The target is a rubrerythrin diiron-binding domain-containing protein from Bacillales.

Target sequence: MQYYLRQSSENTEIVDELTKAINGEYSAIHCYEQLANQSPNTEINNRILEIRNDEIRHYQTFSHLYASLTGNQPSPKQTEQCAADFRSGILASFKDEQETVDFYYEIARKTNNPVIREAFTQAAADEQNHAVWFLYFMNRH

Starting binder: RSDRRLLRQRMRRYERALPILERIYRRSSPSSDGSGFGDNSEFQAAVRRVMRRIRARMEFIRRLL

Predicted starting complex, target first:
């Protein structure tokens, strides 16, 4: 009984975590497009679009994992409003990226599924790299 | 048996990021000009936190390699 309930609870938890991750990536895909369009020059625009491409890949990976576990496609929602201007957007993006690093590493630490662990470990590493770029942009602009 | 190629790739990214962060930290030295920018000490604290996280991650990866 308890073993079965534990396994069921663990599957429910990872599905909830995937849902939050998918919504976060979906929001980032939209907000980083807007942020790139607000960029002060081509170098920053290109870098933000490269960061956004990572978020697209994360979204696709997590959506595949979600479907594998549930039999259903996710229904992503934009969960946050995008910042109104470039400076506030860069600050919000940095904060979101650092929070996401912690969230993804915690998922990777908790799971017994090696495919899920590697997906979130790589995504967390990507998000940490993004946070460095957003700090760089804040220093320059 | 971790994927050593991915671990080395992550390590190289961190090795490139640390000098950038150290430069950003030094260039944001406390000054009387806080106008138009949030508290400069808050920015420096954020940079230090990121550097600490990266160094901790590098140490973790180093033990796996």
């Amino acid at each position: 009984m308890q073993y079965y309930l534990r396994q069921s609870s663990e599957n429910t938890e990872i599905v909830d975590e995937l849902t939050k991750a998918i919504n976060g990536e979906y929001s980032a895909i939209h907000c980083y497009e807007q942020l790139a369009n607000q960029s002060p020059n081509t170098e920053i625009n290109n870098r933000i679009l490269e960061i956004r491409n990572d978020e697209i890949r994360h979204y696709q990976t997590f959506s595949h994992l979600y479907a594998s576990l549930t039999g259903n496609q996710p229904s992503p929602k934009q969960t946050e409003q995008c910042a109104a201007d470039f400076r506030s957007g860069i600050l919000a993006s940095f904060k979101d990226e650092q929070e996401t690093v912690d969230f993804y590493y915690e998922i990777a630490r908790k799971t017994n599924n090696p495919v899920i662990r590697e997906a979130f470990t790589q995504a967390a590493a990507d998000e940490q790299n993004h946070a460095v770029w957003f700090l760089y942009f804040m220093n320059r602009h | 048996r971790s994927d050593r190629r991915l671990l080395r790739q992550r390590m190289r990214r961190y090795e490139r990021a640390l000098p950038i962060l150290e430069r950003i930290y030094r260039r944001s030295s406390p000054s009387s000009d806080g106008s138009g920018f949030g508290d400069n000490s808050e920015f420096q604290a954020a940079v230090r936190r990121v550097m600490r996280r990266i160094r901790a991650r590098m140490e973790f990866i180093r033990r796996l390699l």

All structures here are computed, and every binding outcome is judged from their interfaces rather than measured.

In the binder's first helix, R27 grazes target N139; in its second, V50 packs against target F94 and L135. Do R to E at position 27 and V to M at position 50 leave predicted affinity intact?

Prediction: No, it drops. M50 keeps both partners and E27 grazes N139 and R140, but binder V47 loses target L135 and binder F43 loses N139. The longer methionine may disturb its neighbours, though neither mutation is isolated. The start remains the running best, on which mutants are built until one improves on it.

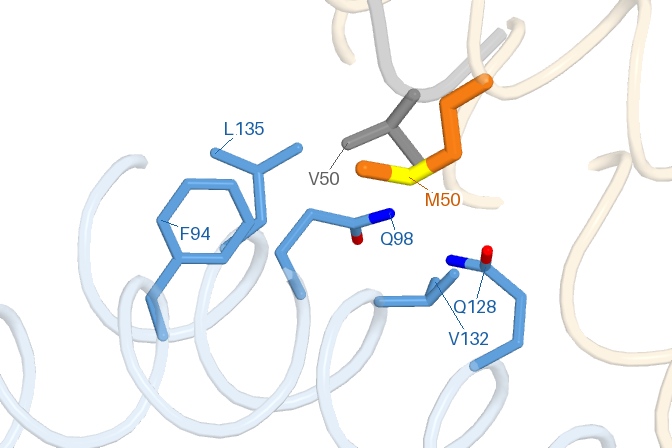
V to M at position 50 near target F94 and L135, with the old side chain gray, the new one orange and target residues blue. In every panel, a dashed line is a polar contact in that particular model; a bond that most other predictions lack is treated as absent in the text.

In the first helix, binder L6 brushes target E118 and Q122, and binder L21 packs on target V132. Do L to Y at position 6 and L to N at position 21 weaken predicted binding?

Prediction: Yes, greatly, and no reliable complex emerges. Polar asparagine plausibly suits the hydrophobic V132 poorly, but the tyrosine may contribute.

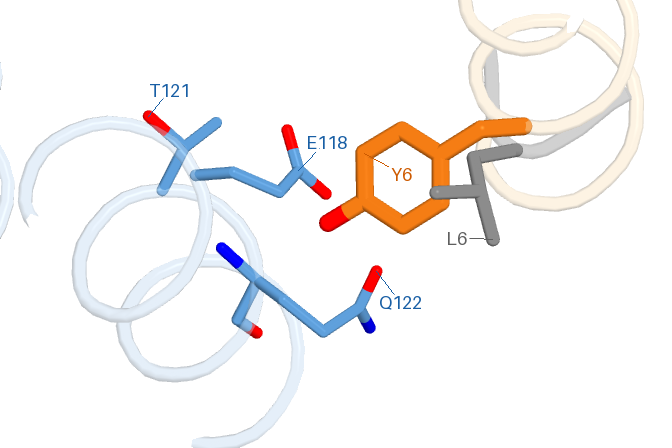
L to Y at position 6, overlaid on the earlier pose near target E118 and Q122.

Binder L6 lies just within reach of target E118 and Q122. With L to R at position 6, is the mutant expected to bind less well than the running best?

Prediction: No, about as well. R6 forms a salt bridge with E118, perhaps too exposed to water to add much. It is not kept.

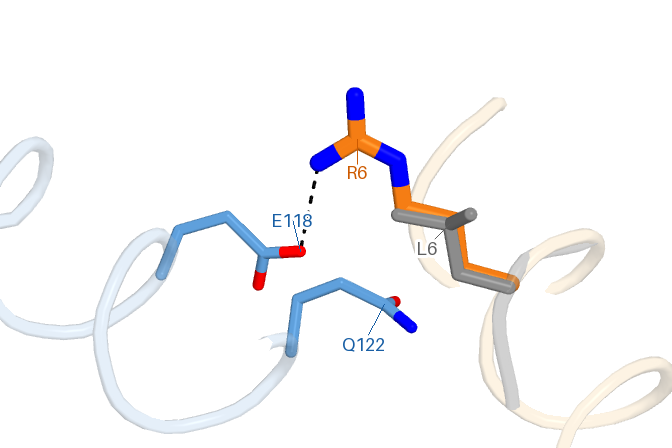
L to R at position 6 near target E118 and Q122.

Binder V50 rests against target F94 and L135. Does V to L at position 50 leave predicted affinity intact?

Prediction: No, it falls sharply, and the binder's placement becomes uncertain. Leucine is also hydrophobic, so its greater size or different branching is the likely problem.

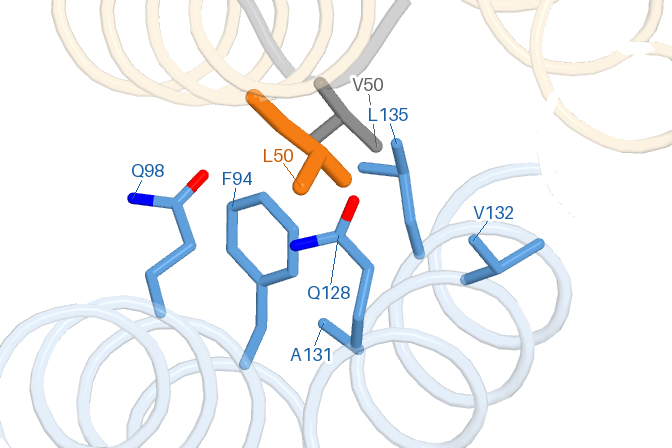
V to L at position 50 near target F94, V132 and L135.

Binder A17, in the first helix, touches target V132. Does A to M at position 17 weaken predicted binding?

Prediction: No, it strengthens it. M17 reaches N129 as well as V132, and binder Y14 gains packing on target A125. The flexible, nonpolar chain probably fills space that alanine leaves empty. This mutant becomes the running best.

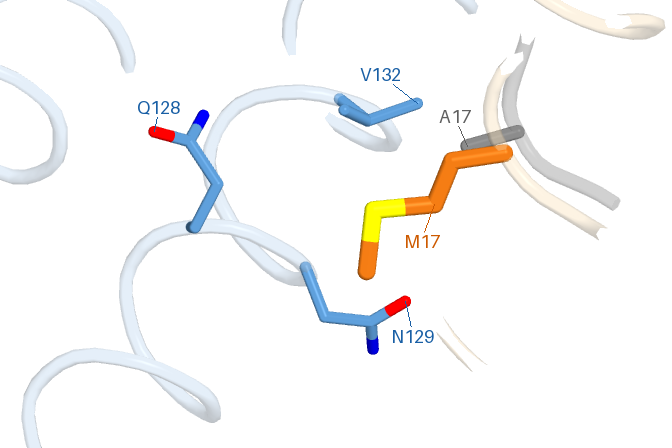
A to M at position 17 near target Q128, N129 and V132.

Binder R57, in the second helix, lies against target Y105. With R to H at position 57, is the mutant expected to bind less well?

Prediction: Yes, far less well. H57 still packs on Y105, but binder Y14 loses its hydrogen bond to that residue. A short, rigid ring may upset this shared site.

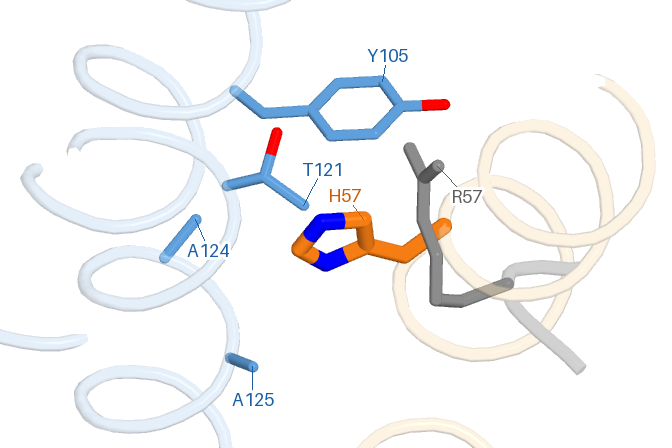
R to H at position 57 near target Y105 and A124.

Binder F37, in the loop between the helices, contacts target L91, F94 and M138. Does F to M at position 37 leave predicted affinity intact?

Prediction: Yes, essentially. M37 has no lasting target contact, and binder G34 loses a backbone hydrogen bond to target R87, suggesting that these loop contacts are dispensable. The running best stands.

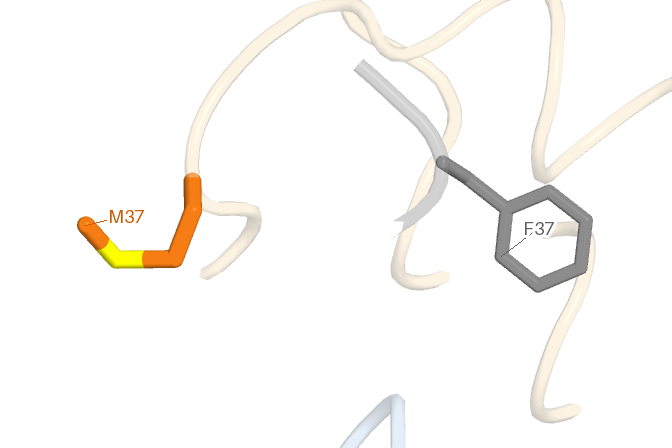
F to M at position 37, with the old binder overlaid on the new pose.

Binder I20, in the first helix, skims target V132 and Y136, while loop residue S32 has no regular partner. Do I to E at position 20 and S to A at position 32 weaken predicted binding?

Prediction: Yes, severely, leaving no dependable pose. A charge beside hydrophobic surface is the likelier cause, since glutamate is costly to strip of water.

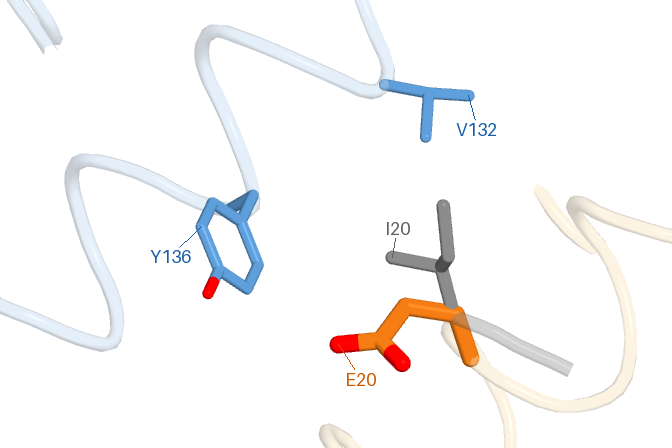
I to E at position 20 near target V132 and Y136.

Binder R57 packs on target Y105. With R to D at position 57, is the mutant expected to bind less well?

Prediction: Yes, much less well. D57 hardly reaches Y105, binder R10 loses its bonds to target E118 and Q122, and binder Y14 leaves target A125. Short, acidic aspartate probably cannot supply the packing this site needs.

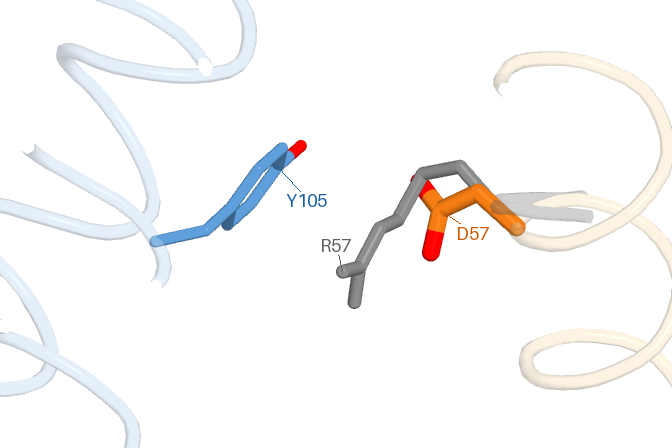
R to D at position 57 near target Y105.

Binder S28, in the first helix, grazes target N139, and binder F37 meets target L91, F94 and M138. Do S to T at position 28 and F to P at position 37 leave predicted affinity intact?

Prediction: No, it drops. T28 still grazes N139, while P37 loses its partners. Methionine loses them without penalty, so proline's backbone constraint or the threonine may be responsible.

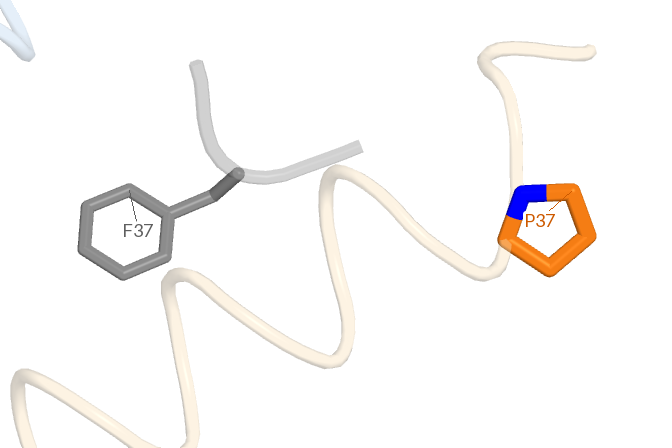
F to P at position 37, with the old binder overlaid on the new pose.

In the second helix, binder R53 packs on target Q98 and forms a salt bridge with D102, while binder I54 contacts target Q128. Do R to V at position 53 and I to W at position 54 weaken predicted binding?

Prediction: Yes, greatly, with no trustworthy complex. Valine cannot pair with D102, and tryptophan may crowd Q128; either could suffice.

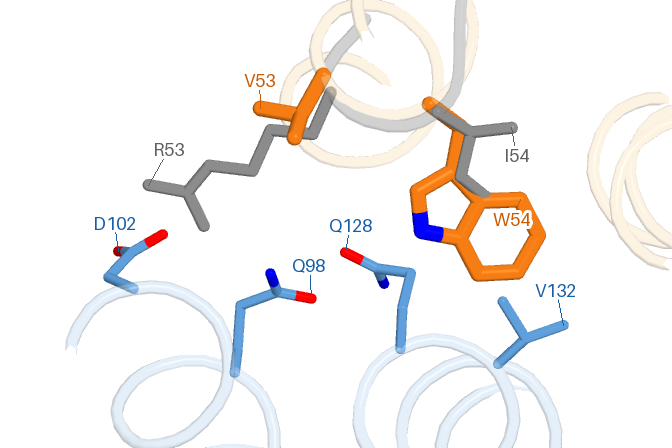
R to V at position 53 and I to W at position 54, overlaid on the earlier pose near target D102 and Q128.

Binder S35, in the loop, brushes target R87 and M138, and binder R57 contacts target Y105. With S to L at position 35 and R to F at position 57, is the mutant expected to bind less well?

Prediction: Yes, far less well, and its position is unresolved. As with histidine, a ring may fit position 57 badly, though the loop mutation could also matter.

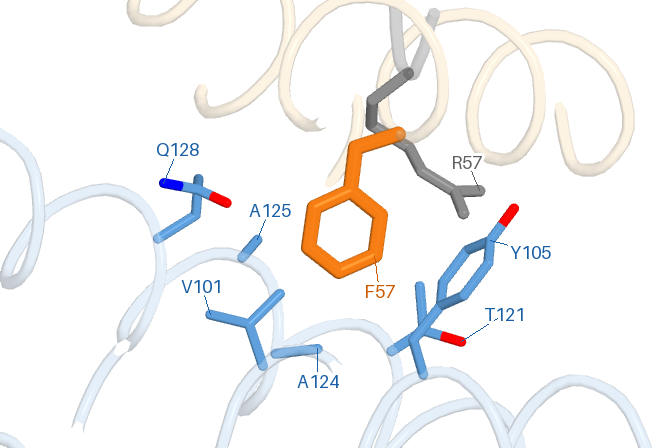
R to F at position 57 near target Y105, A124 and Q128.

Binder S32 makes no sustained contact with the target. Does S to A at position 32, alone, leave predicted affinity intact?

Prediction: Yes, it is about unchanged. A32 also stays clear of the target and is not kept. This points to E20 as the cause of the earlier loss in their shared mutant.

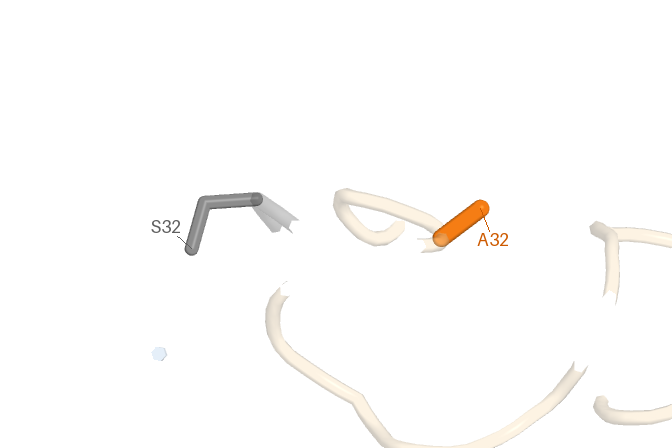
S to A at position 32, with the old binder overlaid on the new pose.

Binder Y14, in the first helix, hydrogen-bonds to target Y105 and packs on A125 and Q128; binder R57 also touches Y105. Do Y to V at position 14 and R to L at position 57 weaken predicted binding?

Prediction: No, it looks unaffected. V14 keeps the packing without the hydrogen bond, and L57 covers Y105, A124, A125 and Q128. Binder R10 switches its salt bridge from target E118 to D126. Leucine may occupy room freed by the smaller valine, so neither positive charge at 57 nor the hydrogen bond appears indispensable. The running best stands.

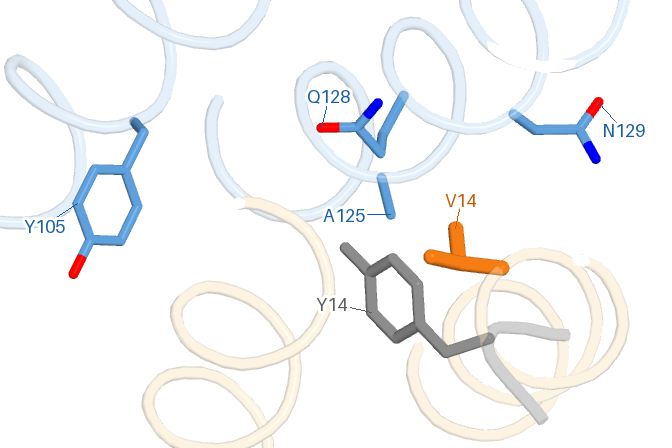
Y to V at position 14 near target Y105, A125 and Q128.

Binder F37 touches target L91, F94 and M138, and binder V47, in the second helix, packs on target L135. With F to L at position 37 and V to L at position 47, is the mutant expected to bind less well?

Prediction: Yes, much less well. L37 loses its contacts, L47 only skims L135, and binder Y14 leaves target A125. Since position 37 tolerates methionine, a poor fit at 47 is the stronger suspect.

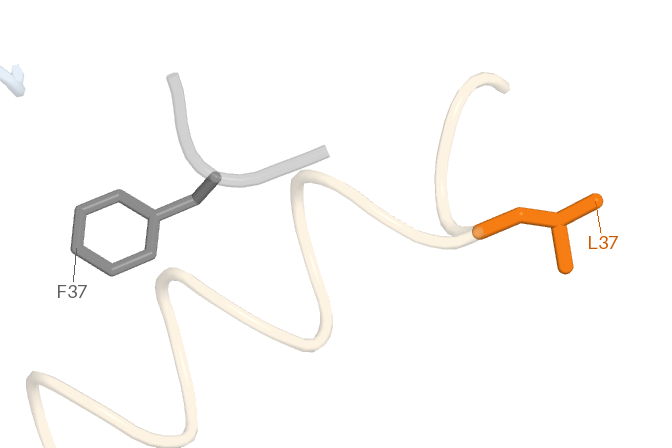
F to L at position 37, with the old binder overlaid on the new pose.

Binder R10, in the first helix, forms a salt bridge with target E118, hydrogen-bonds to Q122 and packs on T121 and A125. Binder L21 meets target V132. Do R to S at position 10 and L to F at position 21 leave predicted affinity intact?

Prediction: No, it falls steeply, and no convincing pose remains. Serine lacks arginine's reach and charge, and phenylalanine may crowd V132; their effects cannot be separated.

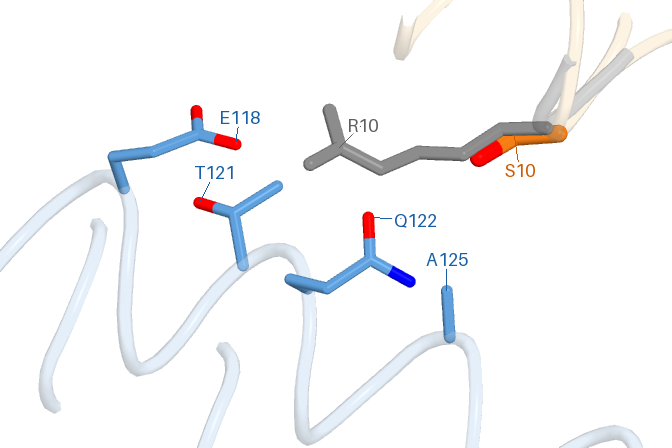
R to S at position 10, overlaid on the earlier pose near target E118 and Q122.

Binder R10 bonds to target E118 and Q122, while loop residue S31 has no steady partner. Do R to E at position 10 and S to D at position 31 weaken predicted binding?

Prediction: Yes, they do. E10 gives up both bonds, hydrogen-bonding to target Y105 and still packing on A125, while D31 stays unengaged. Reversing the charge near acidic E118 is the likelier cause.

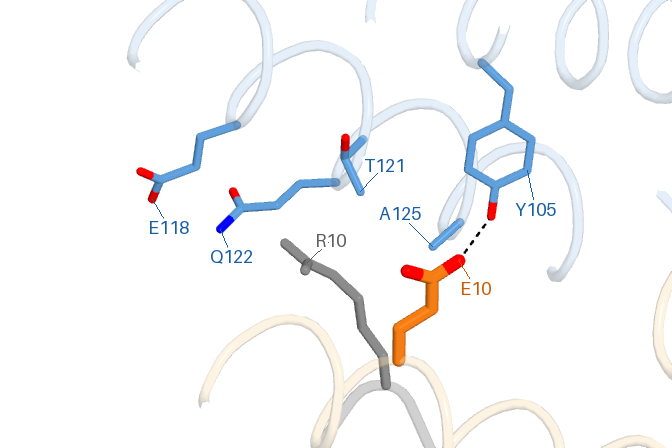
R to E at position 10 near target Y105, E118 and Q122.

Binder S29, in the loop, has no lasting contact, and binder V50 sits against target F94 and L135. With S to G at position 29 and V to W at position 50, is the mutant expected to bind less well?

Prediction: Yes, far less well, with no reliable placement. Glycine may loosen the loop, but every larger residue tried at 50 accompanies a loss, suggesting a tight space.

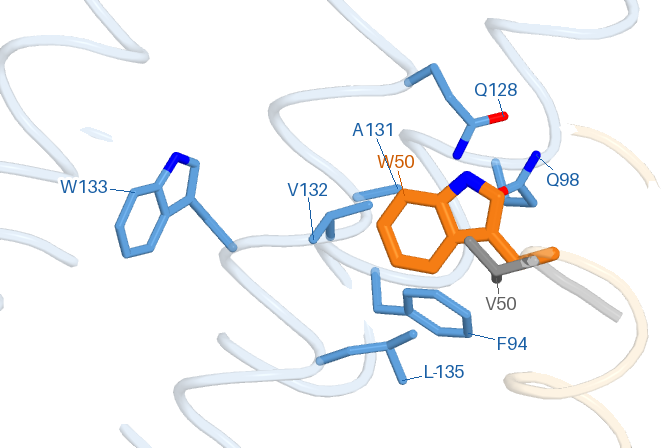
V to W at position 50, overlaid on the earlier pose near target F94 and L135.

Binder I24, in the first helix, packs on target Y136 and N139, while binder G38, at the start of the second, has no regular partner. Do I to V at position 24 and G to T at position 38 leave predicted affinity intact?

Prediction: No, it actually increases. V24 keeps only Y136, T38 makes no steady contact, and binder F37 loses target F94. The contacts do not explain the gain, and neither mutation can be credited alone. This mutant becomes the running best.

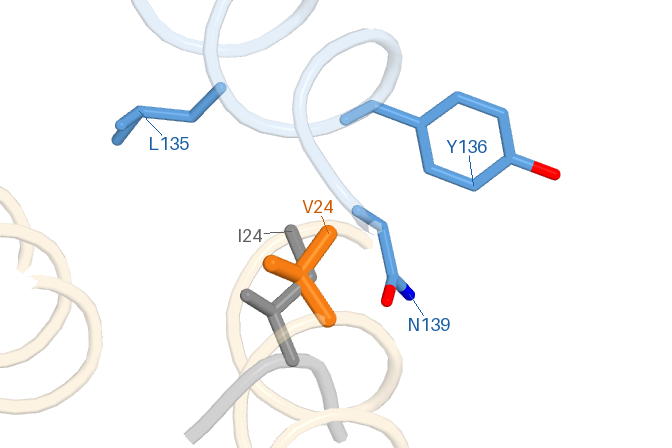
I to V at position 24 near target Y136 and N139.

The overall best carries M17, V24 and T38. It is predicted to bind far better than the start, with a confidently modelled interface.

Final binder: RSDRRLLRQRMRRYERMLPILERVYRRSSPSSDGSGFTDNSEFQAAVRRVMRRIRARMEFIRRLL

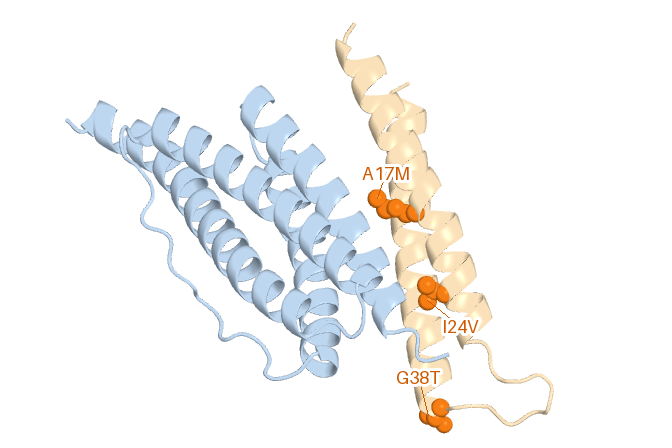
The final complex, with the target pale blue, the binder pale orange and the mutated side chains as orange spheres.

The predictions favor nonpolar side chains along the target helix bearing V132, L135 and Y136. Binder M17 spans target Q128, N129 and V132, with binder I20, L21 and V24 continuing the strip. On the second helix, binder F43, V47 and V50 cover target L135 and nearby F94 and M138, while binder I54 meets Q128. Compact valine is preferred at 50 and probably at 47.

Around this core, the favored design pairs binder R10, R13 and R53 with target E118, D126 and D102, respectively. Target Y105 accepts either binder Y14 with R57, or V14 with L57. The binder's loop appears to contribute little directly.

The predictions argue against extra bulk at binder position 50, acid at 10, 20 or 57, and histidine at 57. From paired mutations, they also suggest avoiding phenylalanine at 57, asparagine or phenylalanine at 21, and tryptophan at 54.